Tuning an antibody Fv against a Pseudomonas PaaI family thioesterase

The binder covers the N-terminal stretch of this Pseudomonas PaaI family thioesterase: a charged tip, a short and largely hydrophobic helix, an exposed loop, a pair of arginines and a strand. All structures and binding effects described here come from computation, not from measurement.

Target sequence: MKDNLFWQIVAGLVPRPNAARLLGWNFISHELATREVKVQFDASESLTNPLGKIQGGMLTAMLDDCLGPAVYATLDTHEIALTVKLATTFVRPASPGNIMGIARMYRRRGAYCYAKGELRDGNDQTLVTASACYKVVSLASTGYRAT

Starting Fv: VH: QVQLVQSGAEVKKPGSSVKVSCKASGYTFNVKVDHWVRQAPGQGLEWIGYIWQSKGRIEYNQKFKDKATITADESTNTAYMELSSLRSEDTAVYYCARLQQNSHYWGQGTLVTVSS VL: DIQMTQSPSTLSASVGDRVTITCSASSSVDNLHWYQQKPGKAPKLLIYTADELASGVPARFSGSGSGTEFTLTISSLQPDDFATYYCHQINVYPSTFGQGTKVEVK

The predicted pose of the binder on its target:
């Protein structure tokens, strides 16, 4: 039996998912009092559009990998969170390199969790903002197994 | 910055037990998973198990399940491993480690020598 | 249990040499790490998740591979690099190490 999958990844007990590896995802911190998660992305040039800027869809994927963790950090051992809605606002163009993700789960209503987050560049300037809704599902009734 | 400091070397007789401590300092991470690894003289590394302090979860390598008992005191940030019914083949250096996603911290090791 | 087999067990090399150490897994793994260990010291992380360089590790170290075959490379061996190297998987329990590769002065 595995505890919450997100914390197992942070603890190094299981590897990052393939999508997180592709985006260069690394865990930085979790603040218990504010429920804030910080993550970092080593964004490669393979994520760029023809103008050499990170494609908007890739930035949205990075946001899901900040917002999702902010929700996952609050979940029980056998729970996962599935993305229901992710609304993204692009503020500035993003270049390859080091990108900081910051997200917070601010509300839970039954099985639904709500989070806000943003991506920032190396100068601490906001690149993208987002809000999201996640549905919590129990894996214990599905027979989920780690490999 | 992060340090894992283990208790000192022990010389024990066959049939006795020993309890090794591992105290973490300089670290305030939410996820406290302490691994135990042994290295017999001239041998490689062998994983014994871990304890996830905040969750109370303990996992053992089945080879060591009847030999090792892993515990922790979260209030002092200290993990423990007790080895029972010691035999000469239990002579080894025993390490504690925190093997986070991209940062691994190891204690200095504790030599346990079992001789008559 | 996943068996991790390193090759070679011992390697004699000179400063400046390119050193290659391999690690073969009995079945597929994807959470593989490389460590350096010197006599009387604890292991030190070099490479995590097959190919990512740990903080503070010199760029002459690199890792590659996936599935069952993994490689640690030292592009130009330095005096500080004479040590024993281990691969380690934390993918399937029990977590297992390779038997080690000792890199020694030629």
């Amino acid at each position: 039996m595995k505890d919450n999958l997100f914390w197992q990844i942070v603890a190094g007990l299981v590897p990052r998912p393939n999508a997180a590896r592709l985006l260069g995802w690394n865990f930085i911190s979790h603040e218990l009092a504010t429920r804030e998660v910080k993550v970092q992305f080593d964004a490669s040039e393979s994520l760029t559009n023809p103008l050499g800027k990170i494609q908007g869809g890739m930035l949205t994927a990075m946001l899901d990998d900040c917002l999702g963790p902010a929700v996952y950090a609050t979940l029980d051992t056998h729970e996962i969170a599935l993305t229901v809605k992710l609304a993204t606002t692009f503020v500035r163009p993003a270049s390859p390199g080091n990108i900081m993700g910051i997200a917070r789960m601010y509300r839970r209503r039954g099985a639904y969790c709500y989070a806000k987050g943003e991506l920032r560049d190396g100068n601490d300037q906001t690149l993208v903002t987002a809000s999201a809704c996640y549905k919590v599902v129990s894996l214990a009734s599905t027979g989920y197994r780690a490999t | 910055q992060v340090q894992l400091v283990q208790s000192g070397a022990e010389v024990k007789k066959p049939g006795s037990s020993v309890k090794v401590s591992c105290k973490a300092s300089g670290y305030t991470f939410n996820v406290k998973v302490d691994h135990w690894v042994r290295q017999a003289p001239g041998q490689g590394l062998e994983w014994i198990g871990y304890i996830w302090q905040s969750k109370g979860r303990i996992e053992y390598n089945q080879k060591f399940k009847d030999k090792a008992t892993i515990t922790a005191d979260e209030s002092t940030n200290t993990a423990y491993m007790e080895l029972s019914s010691l035999r000469s083949e239990d002579t080894a250096v025993y390490y504690c480690a925190r093997l986070q996603q991209n940062s691994h911290y190891w204690g200095q090791g504790t030599l346990v020598t079992v001789s008559s | 249990d996943i068996q991790m087999t390193q090759s070679p067990s011992t390697l004699s090399a000179s400063v400046g040499d390119r050193v290659t150490i391999t690690c073969s897994a009995s079945s597929s793994v994807d959470n593989l790490h490389w460590y350096q260990q010197k006599p009387g010291k604890a292991p030190k992380l070099l490479i995590y998740t097959a190919d990512e360089l740990a903080s503070g590790v010199p760029a002459r170290f690199s890792g590659s591979g996936s599935g069952t075959e993994f490689t640690l490379t030292i592009s130009s061996l330095q005096p500080d690099d004479f040590a024993t190297y281990y691969c380690h998987q934390i993918n399937v329990y029990p977590s297992t190490f390779g038997q080690g590769t000792k890199v020694e002065v030629k």

Binder residues carry the prefix H: or L: for the heavy or light chain, and target residues have none. Numbering is sequential along each chain and follows no antibody scheme.

At the outset, the heavy chain sets H:Phe29, H:Val31 and H:Trp52 against the helix, while H:Arg57 pairs with Asp3 and H:Gln101 hydrogen-bonds to Val10, Asn26 and Phe27. The light chain covers Pro15 and faces Arg16 and Arg21 with two acidic side chains. Each variant is built on the running best and compared with it.

1. As a variant of the starting design, L:Thr49 to Leu is predicted to be a much weaker binder. In CDR-L2, the threonine hydrogen-bonds to Arg16 and, through its backbone, to Arg21. The variant yields no reliable bound structure, so its contacts are unknown. A larger side chain with no hydroxyl plausibly fits poorly beside these arginines. The starting design stays.

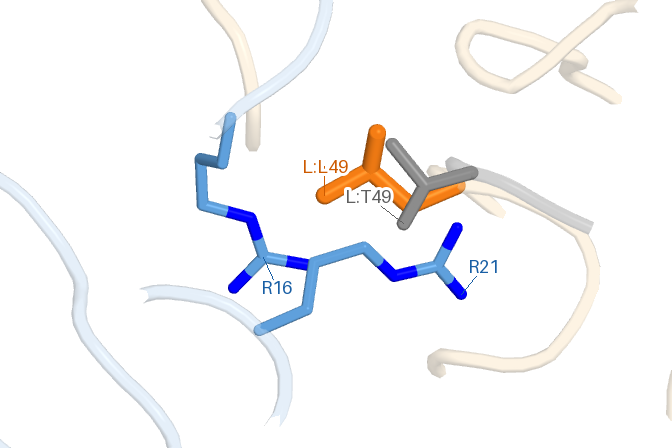
L:Thr49 to Leu near Arg16 and Arg21, with the variant overlaid on the earlier pose; in close-ups the old side chain is gray, the new one orange and target residues blue. The close-ups each come from a single predicted structure, whose polar contacts are dashed; only those that persist from model to model count as bonds in the text.

2. Under H:Leu99 to Val, computed affinity holds about steady. This CDR-H3 leucine only grazes Ala11 and Gly12. Valine rests against Gly12, and L:Asn31 gains a hydrogen bond to the Leu13 backbone, without a net benefit. Either aliphatic side chain seems adequate here, and leucine is retained.

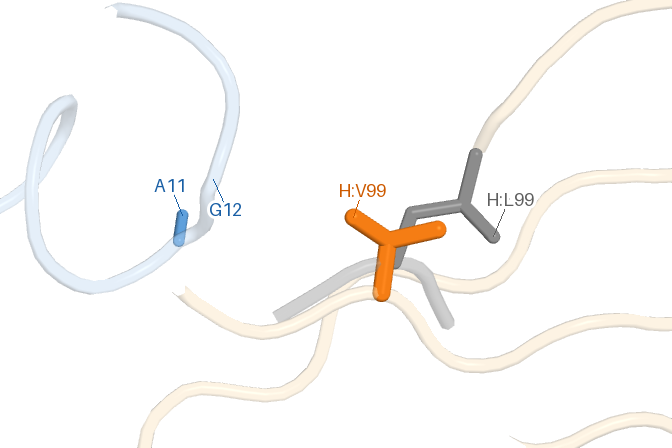
H:Leu99 to Val, with Ala11 and Gly12.

3. It seems that H:Phe29 to Val, H:Tyr50 to His and L:Tyr93 to Arg are together of little consequence for predicted binding. Valine keeps Phe27 but loses Val10, histidine has less contact with Leu13 than tyrosine had, and the new arginine sits near the like-charged Lys2. The salt bridge from H:Arg57 to Asp3 also disappears. These changes look costly, so the contacts do not explain the even result. None is kept.

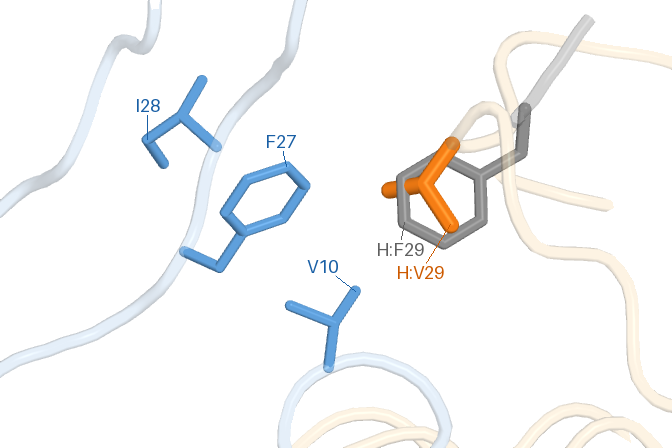
H:Phe29 to Val, with Val10, Phe27 and Ile28.

4. For H:Gln100 to Gly, the predicted direction of binding is upward. Both residues lie at the fringe of Val10, Ala11 and Gly12, and the new contacts belong to their CDR-H3 neighbors. H:Gln101 now reaches Ile9, while H:Asn102 leans on Asn26 and hydrogen-bonds to the Phe27 backbone. Glycine, with no side chain and more backbone freedom, probably lets the loop settle against the target. This variant becomes the running best.

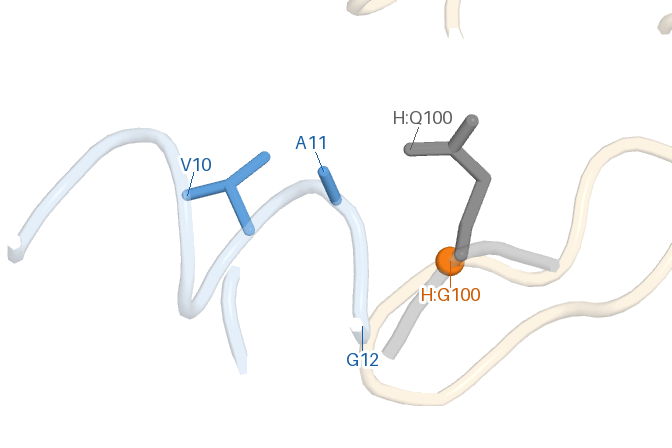
H:Gln100 to Gly, with Val10, Ala11 and Gly12.

5. The bottom line on H:Phe29 to Leu, H:Asn30 to Pro and H:Lys55 to Thr is improved binding in the model. Leucine preserves the Phe27 contact. Proline meets Met1 and Trp7, whereas asparagine has no lasting contact in the running best. In CDR-H2, threonine stays against Asp3 and removes a positive charge from beside Lys2. Added packing or reduced repulsion could be responsible, but the effects cannot be separated. All three are carried forward.

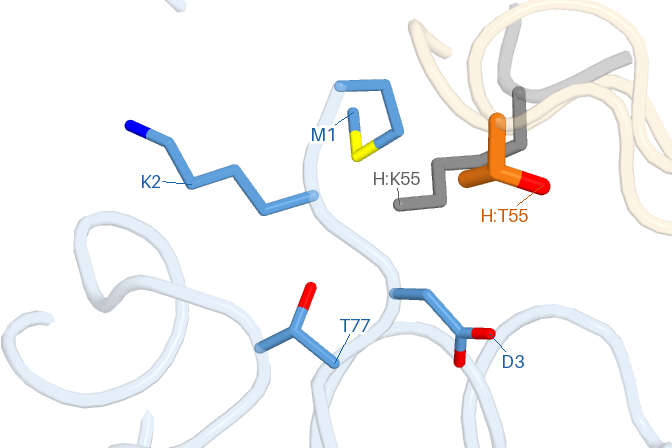
H:Lys55 to Thr, with Met1, Lys2, Asp3 and Thr77.

6. The variant combining H:Leu99 to Phe, L:Asn91 to Asp and L:Val92 to Pro is expected to bind far more weakly. Phenylalanine makes no more contact than leucine, and position 92 stays clear of the target. Aspartate brings a charge against the nonpolar Val14, which may be costly. Across the interface, H:Val33 loses Ala11, and H:Pro30 shifts from Met1 to Phe27 as H:Leu29 leaves it. The set is discarded.

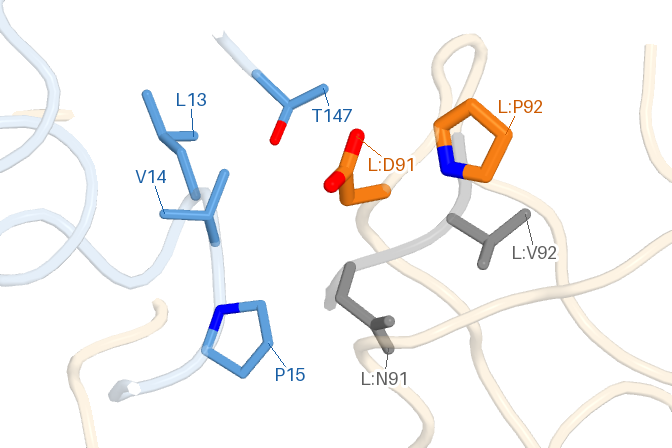
L:Asn91 to Asp and L:Val92 to Pro, with Leu13, Val14, Pro15 and Thr147.

7. Under H:Leu99 to Phe, H:Ser103 to Pro and L:Val92 to Pro, modelled affinity goes down. None of these positions makes substantial contact before or after. However, H:Gln101 loses both Ile9 and its backbone hydrogen bond with Val10, and H:Val33 again loses Ala11. Added bulk and rigidity may distort the loops. This variant shares two substitutions with the previous one, which casts suspicion on that pair without isolating either. The running best is unchanged.

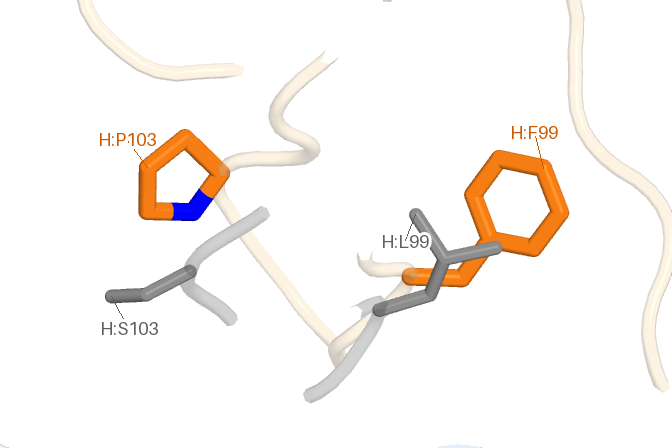
H:Leu99 to Phe and H:Ser103 to Pro, with no target residue near enough to draw.

8. It seems that H:Leu29 to Phe, H:Pro30 to Ser and L:Pro94 to Ser, placed together in the running best, are favorable to predicted binding. The restored CDR-H1 phenylalanine spans Trp7, Phe27 and Ser29, where leucine reached only Phe27. H:Ser30 gives up the proline's contacts, though H:Val31 picks up Met1. Position 94 remains away from the target, but nearby L:Ile90 and L:Val92 gain Leu13 and Gln8, respectively. Broader aromatic packing and a more relaxed CDR-L3 are both plausible causes. This is the new running best.

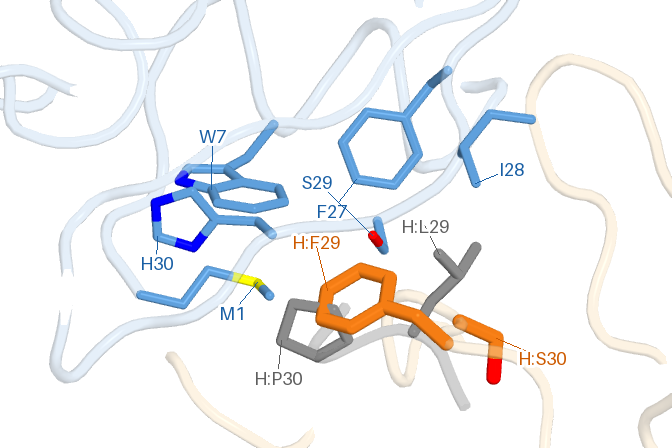
H:Leu29 to Phe and H:Pro30 to Ser, with the old binder overlaid on the new pose beside Met1, Trp7, Phe27, Ile28, Ser29 and His30.

9. For H:Arg57 to Gly, L:Asp30 to Gly and L:Asn31 to Tyr, computed binding heads sharply downward. The glycines give up the Asp3 salt bridge and most of a contact with Pro15. Tyrosine spreads along the loop from Gly12 to Pro15 but lacks the asparagine's hydrogen bond to the Gly12 backbone. H:Phe29 also loses Trp7 and Ser29. The wider coverage apparently cannot make up for these losses, and the variant is dropped.

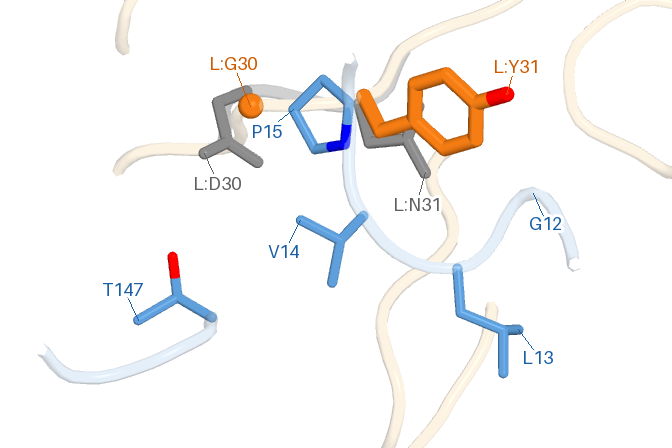
L:Asn31 to Tyr and L:Asp30 to Gly, with Gly12, Leu13, Val14, Pro15 and Thr147.

10. The bottom line on L:Asp30 to Ile, L:Ile90 to Leu and L:Asn91 to Leu is poorer predicted binding. Local contacts hardly change: position 30 stays on Pro15, position 90 stays on Leu13, and position 91 still only skims Leu13. Elsewhere, L:Thr49 loses its backbone hydrogen bond to Arg21 and H:Gln101 packs less against Val10. The extra hydrophobicity may simply shift the fit without finding new surface to cover. These substitutions are not kept.

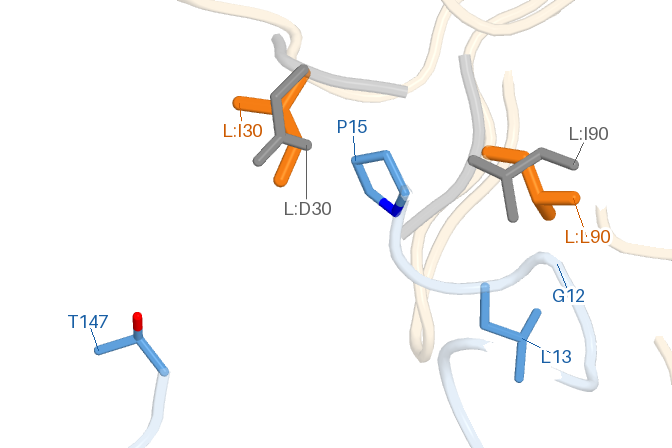
L:Ile90 to Leu and L:Asp30 to Ile, with Gly12, Leu13, Pro15 and Thr147.

11. As a variant of the running best, L:Val92 to Tyr is modelled as an about equally effective binder. Valine lies against Gln8 and Leu13. Tyrosine keeps Gln8, forms a backbone hydrogen bond with Leu13 and hydrogen-bonds to Asp3, while H:Arg57 loses its salt bridge to that aspartate. One partner for Asp3 seems to replace another. Valine stays.

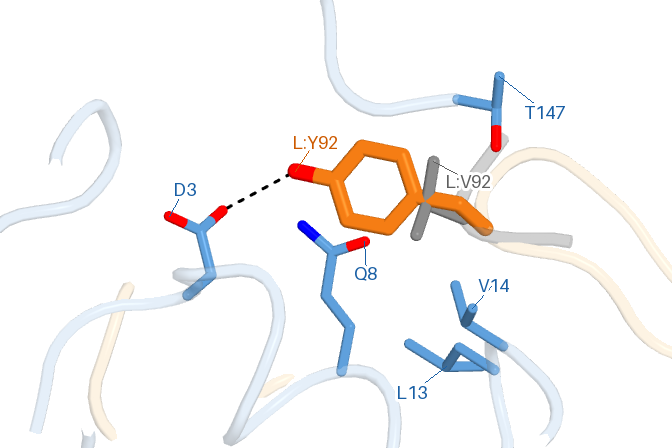
L:Val92 to Tyr, with Asp3, Gln8, Leu13, Val14 and Thr147.

12. Under L:Thr49 to Trp, L:Glu52 to Tyr and L:Asn91 to Ala, predicted affinity falls steeply. Glutamate forms salt bridges with both Arg16 and Arg21. Tyrosine lies against both and hydrogen-bonds to Arg16, but offers no countercharge. Tryptophan contacts Arg16 at the expense of the backbone bond to Arg21, alanine remains marginal to Leu13, and H:Gln101 loses its bond to Asn26. Read with variant 1, this suggests that the arginines suit small polar and acidic partners better than bulky ones. The running best stands.

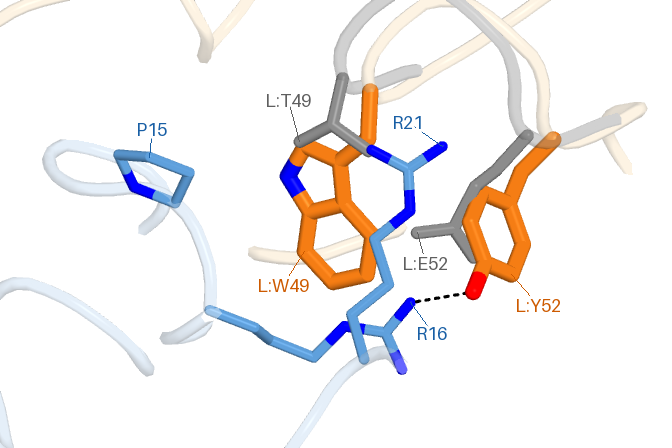
L:Glu52 to Tyr and L:Thr49 to Trp, with Pro15, Arg16 and Arg21.

13. It seems that L:Tyr48 to His is inconsequential for computed binding. This framework tyrosine merely brushes Arg16 and Asn26, and histidine brushes only Arg16. Small CDR-H3 gains at Trp25 and Phe27 leave the outcome much the same. The position appears peripheral enough to take either ring, and tyrosine is retained.

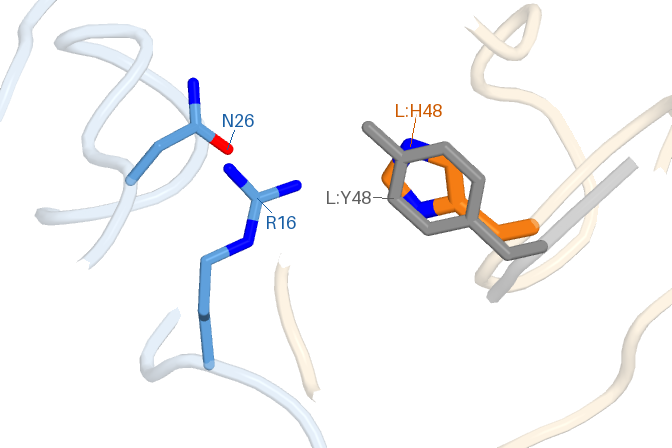
L:Tyr48 to His, with Arg16 and Asn26.

14. For H:Phe29 to Gln, H:Trp52 to Glu and H:Ser54 to Val, the modelled direction is downward. Glutamine keeps only Phe27. The tryptophan covers Met1, Asp3, Trp7, Gln8 and Leu13, whereas glutamate holds none of them and would be a poor charge match for Asp3. Valine's closer contact with Met1 probably cannot offset the removal of two aromatic rings. The variant is set aside.

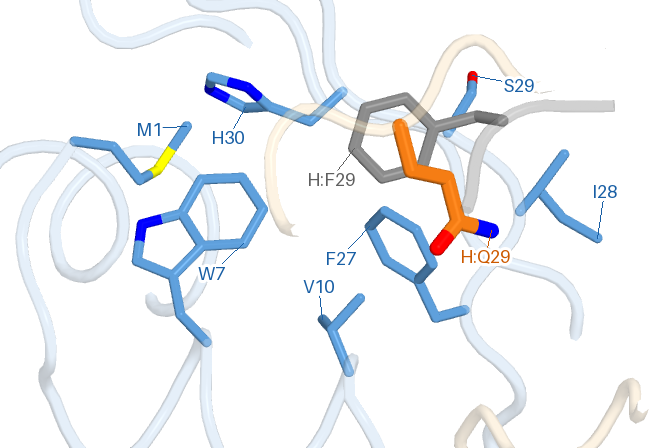
H:Phe29 to Gln, with Met1, Trp7, Val10, Phe27, Ile28, Ser29 and His30.

15. The bottom line on H:His35 to Lys, H:Tyr50 to Asp and L:Asp30 to Ser is much poorer binding in the model. Tyrosine packs against Leu13 and histidine just reaches it, but neither charged replacement stays in contact. Serine largely withdraws from Pro15. Since histidine at position 50 was tolerated in variant 3, the trouble may lie in placing charges around the nonpolar Leu13, although no substitution is isolated. None is adopted.

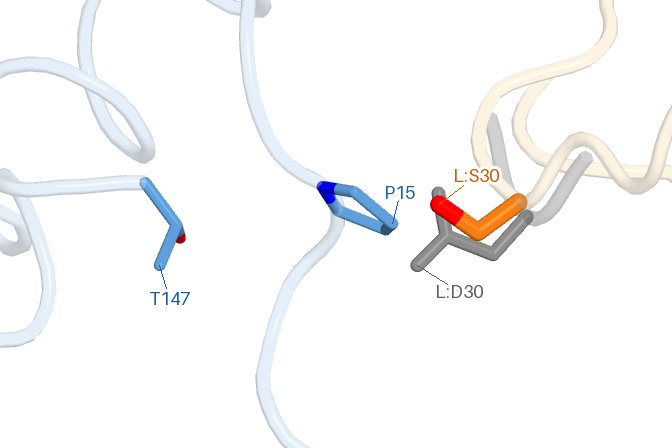
L:Asp30 to Ser, with Pro15 and Thr147.

The overall best is variant 8, which has a confidently modelled interface and is predicted to bind far better than the start. Its net substitutions are H:Asn30 to Ser, H:Lys55 to Thr, H:Gln100 to Gly and L:Pro94 to Ser.

Final Fv: VH: QVQLVQSGAEVKKPGSSVKVSCKASGYTFSVKVDHWVRQAPGQGLEWIGYIWQSTGRIEYNQKFKDKATITADESTNTAYMELSSLRSEDTAVYYCARLGQNSHYWGQGTLVTVSS VL: DIQMTQSPSTLSASVGDRVTITCSASSSVDNLHWYQQKPGKAPKLLIYTADELASGVPARFSGSGSGTEFTLTISSLQPDDFATYYCHQINVYSSTFGQGTKVEVK

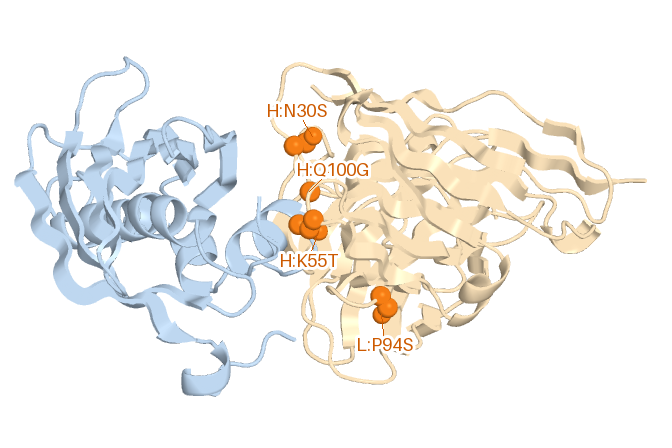
The final complex, with the target pale blue, the binder pale orange and side chains that differ from the start as orange spheres.

For this target, the predictions favor aromatic and aliphatic cover over the helix and loop: H:Phe29 on Trp7 and Phe27, H:Val31 on the helix, H:Trp52 reaching from Met1 to Leu13, and H:Tyr50 and L:Ile90 on Leu13. They favor a flexible H:Gly100, the only gain traced to a single substitution, beside the hydrogen-bonding H:Gln101. On the light chain, they favor L:Asn31 at the Gly12 backbone, and a small polar L:Thr49 with acidic L:Asp51 and L:Glu52 facing the arginines. H:Arg57 complements Asp3, although two variants lose that bridge with little predicted effect.

The clearest thing to avoid is a bulky hydrophobic residue at L:49. Combined variants also argue, less directly, against charges around Leu13 and Val14, against removing the heavy chain's contact aromatics, and against adding bulk and prolines to the CDR3 loops.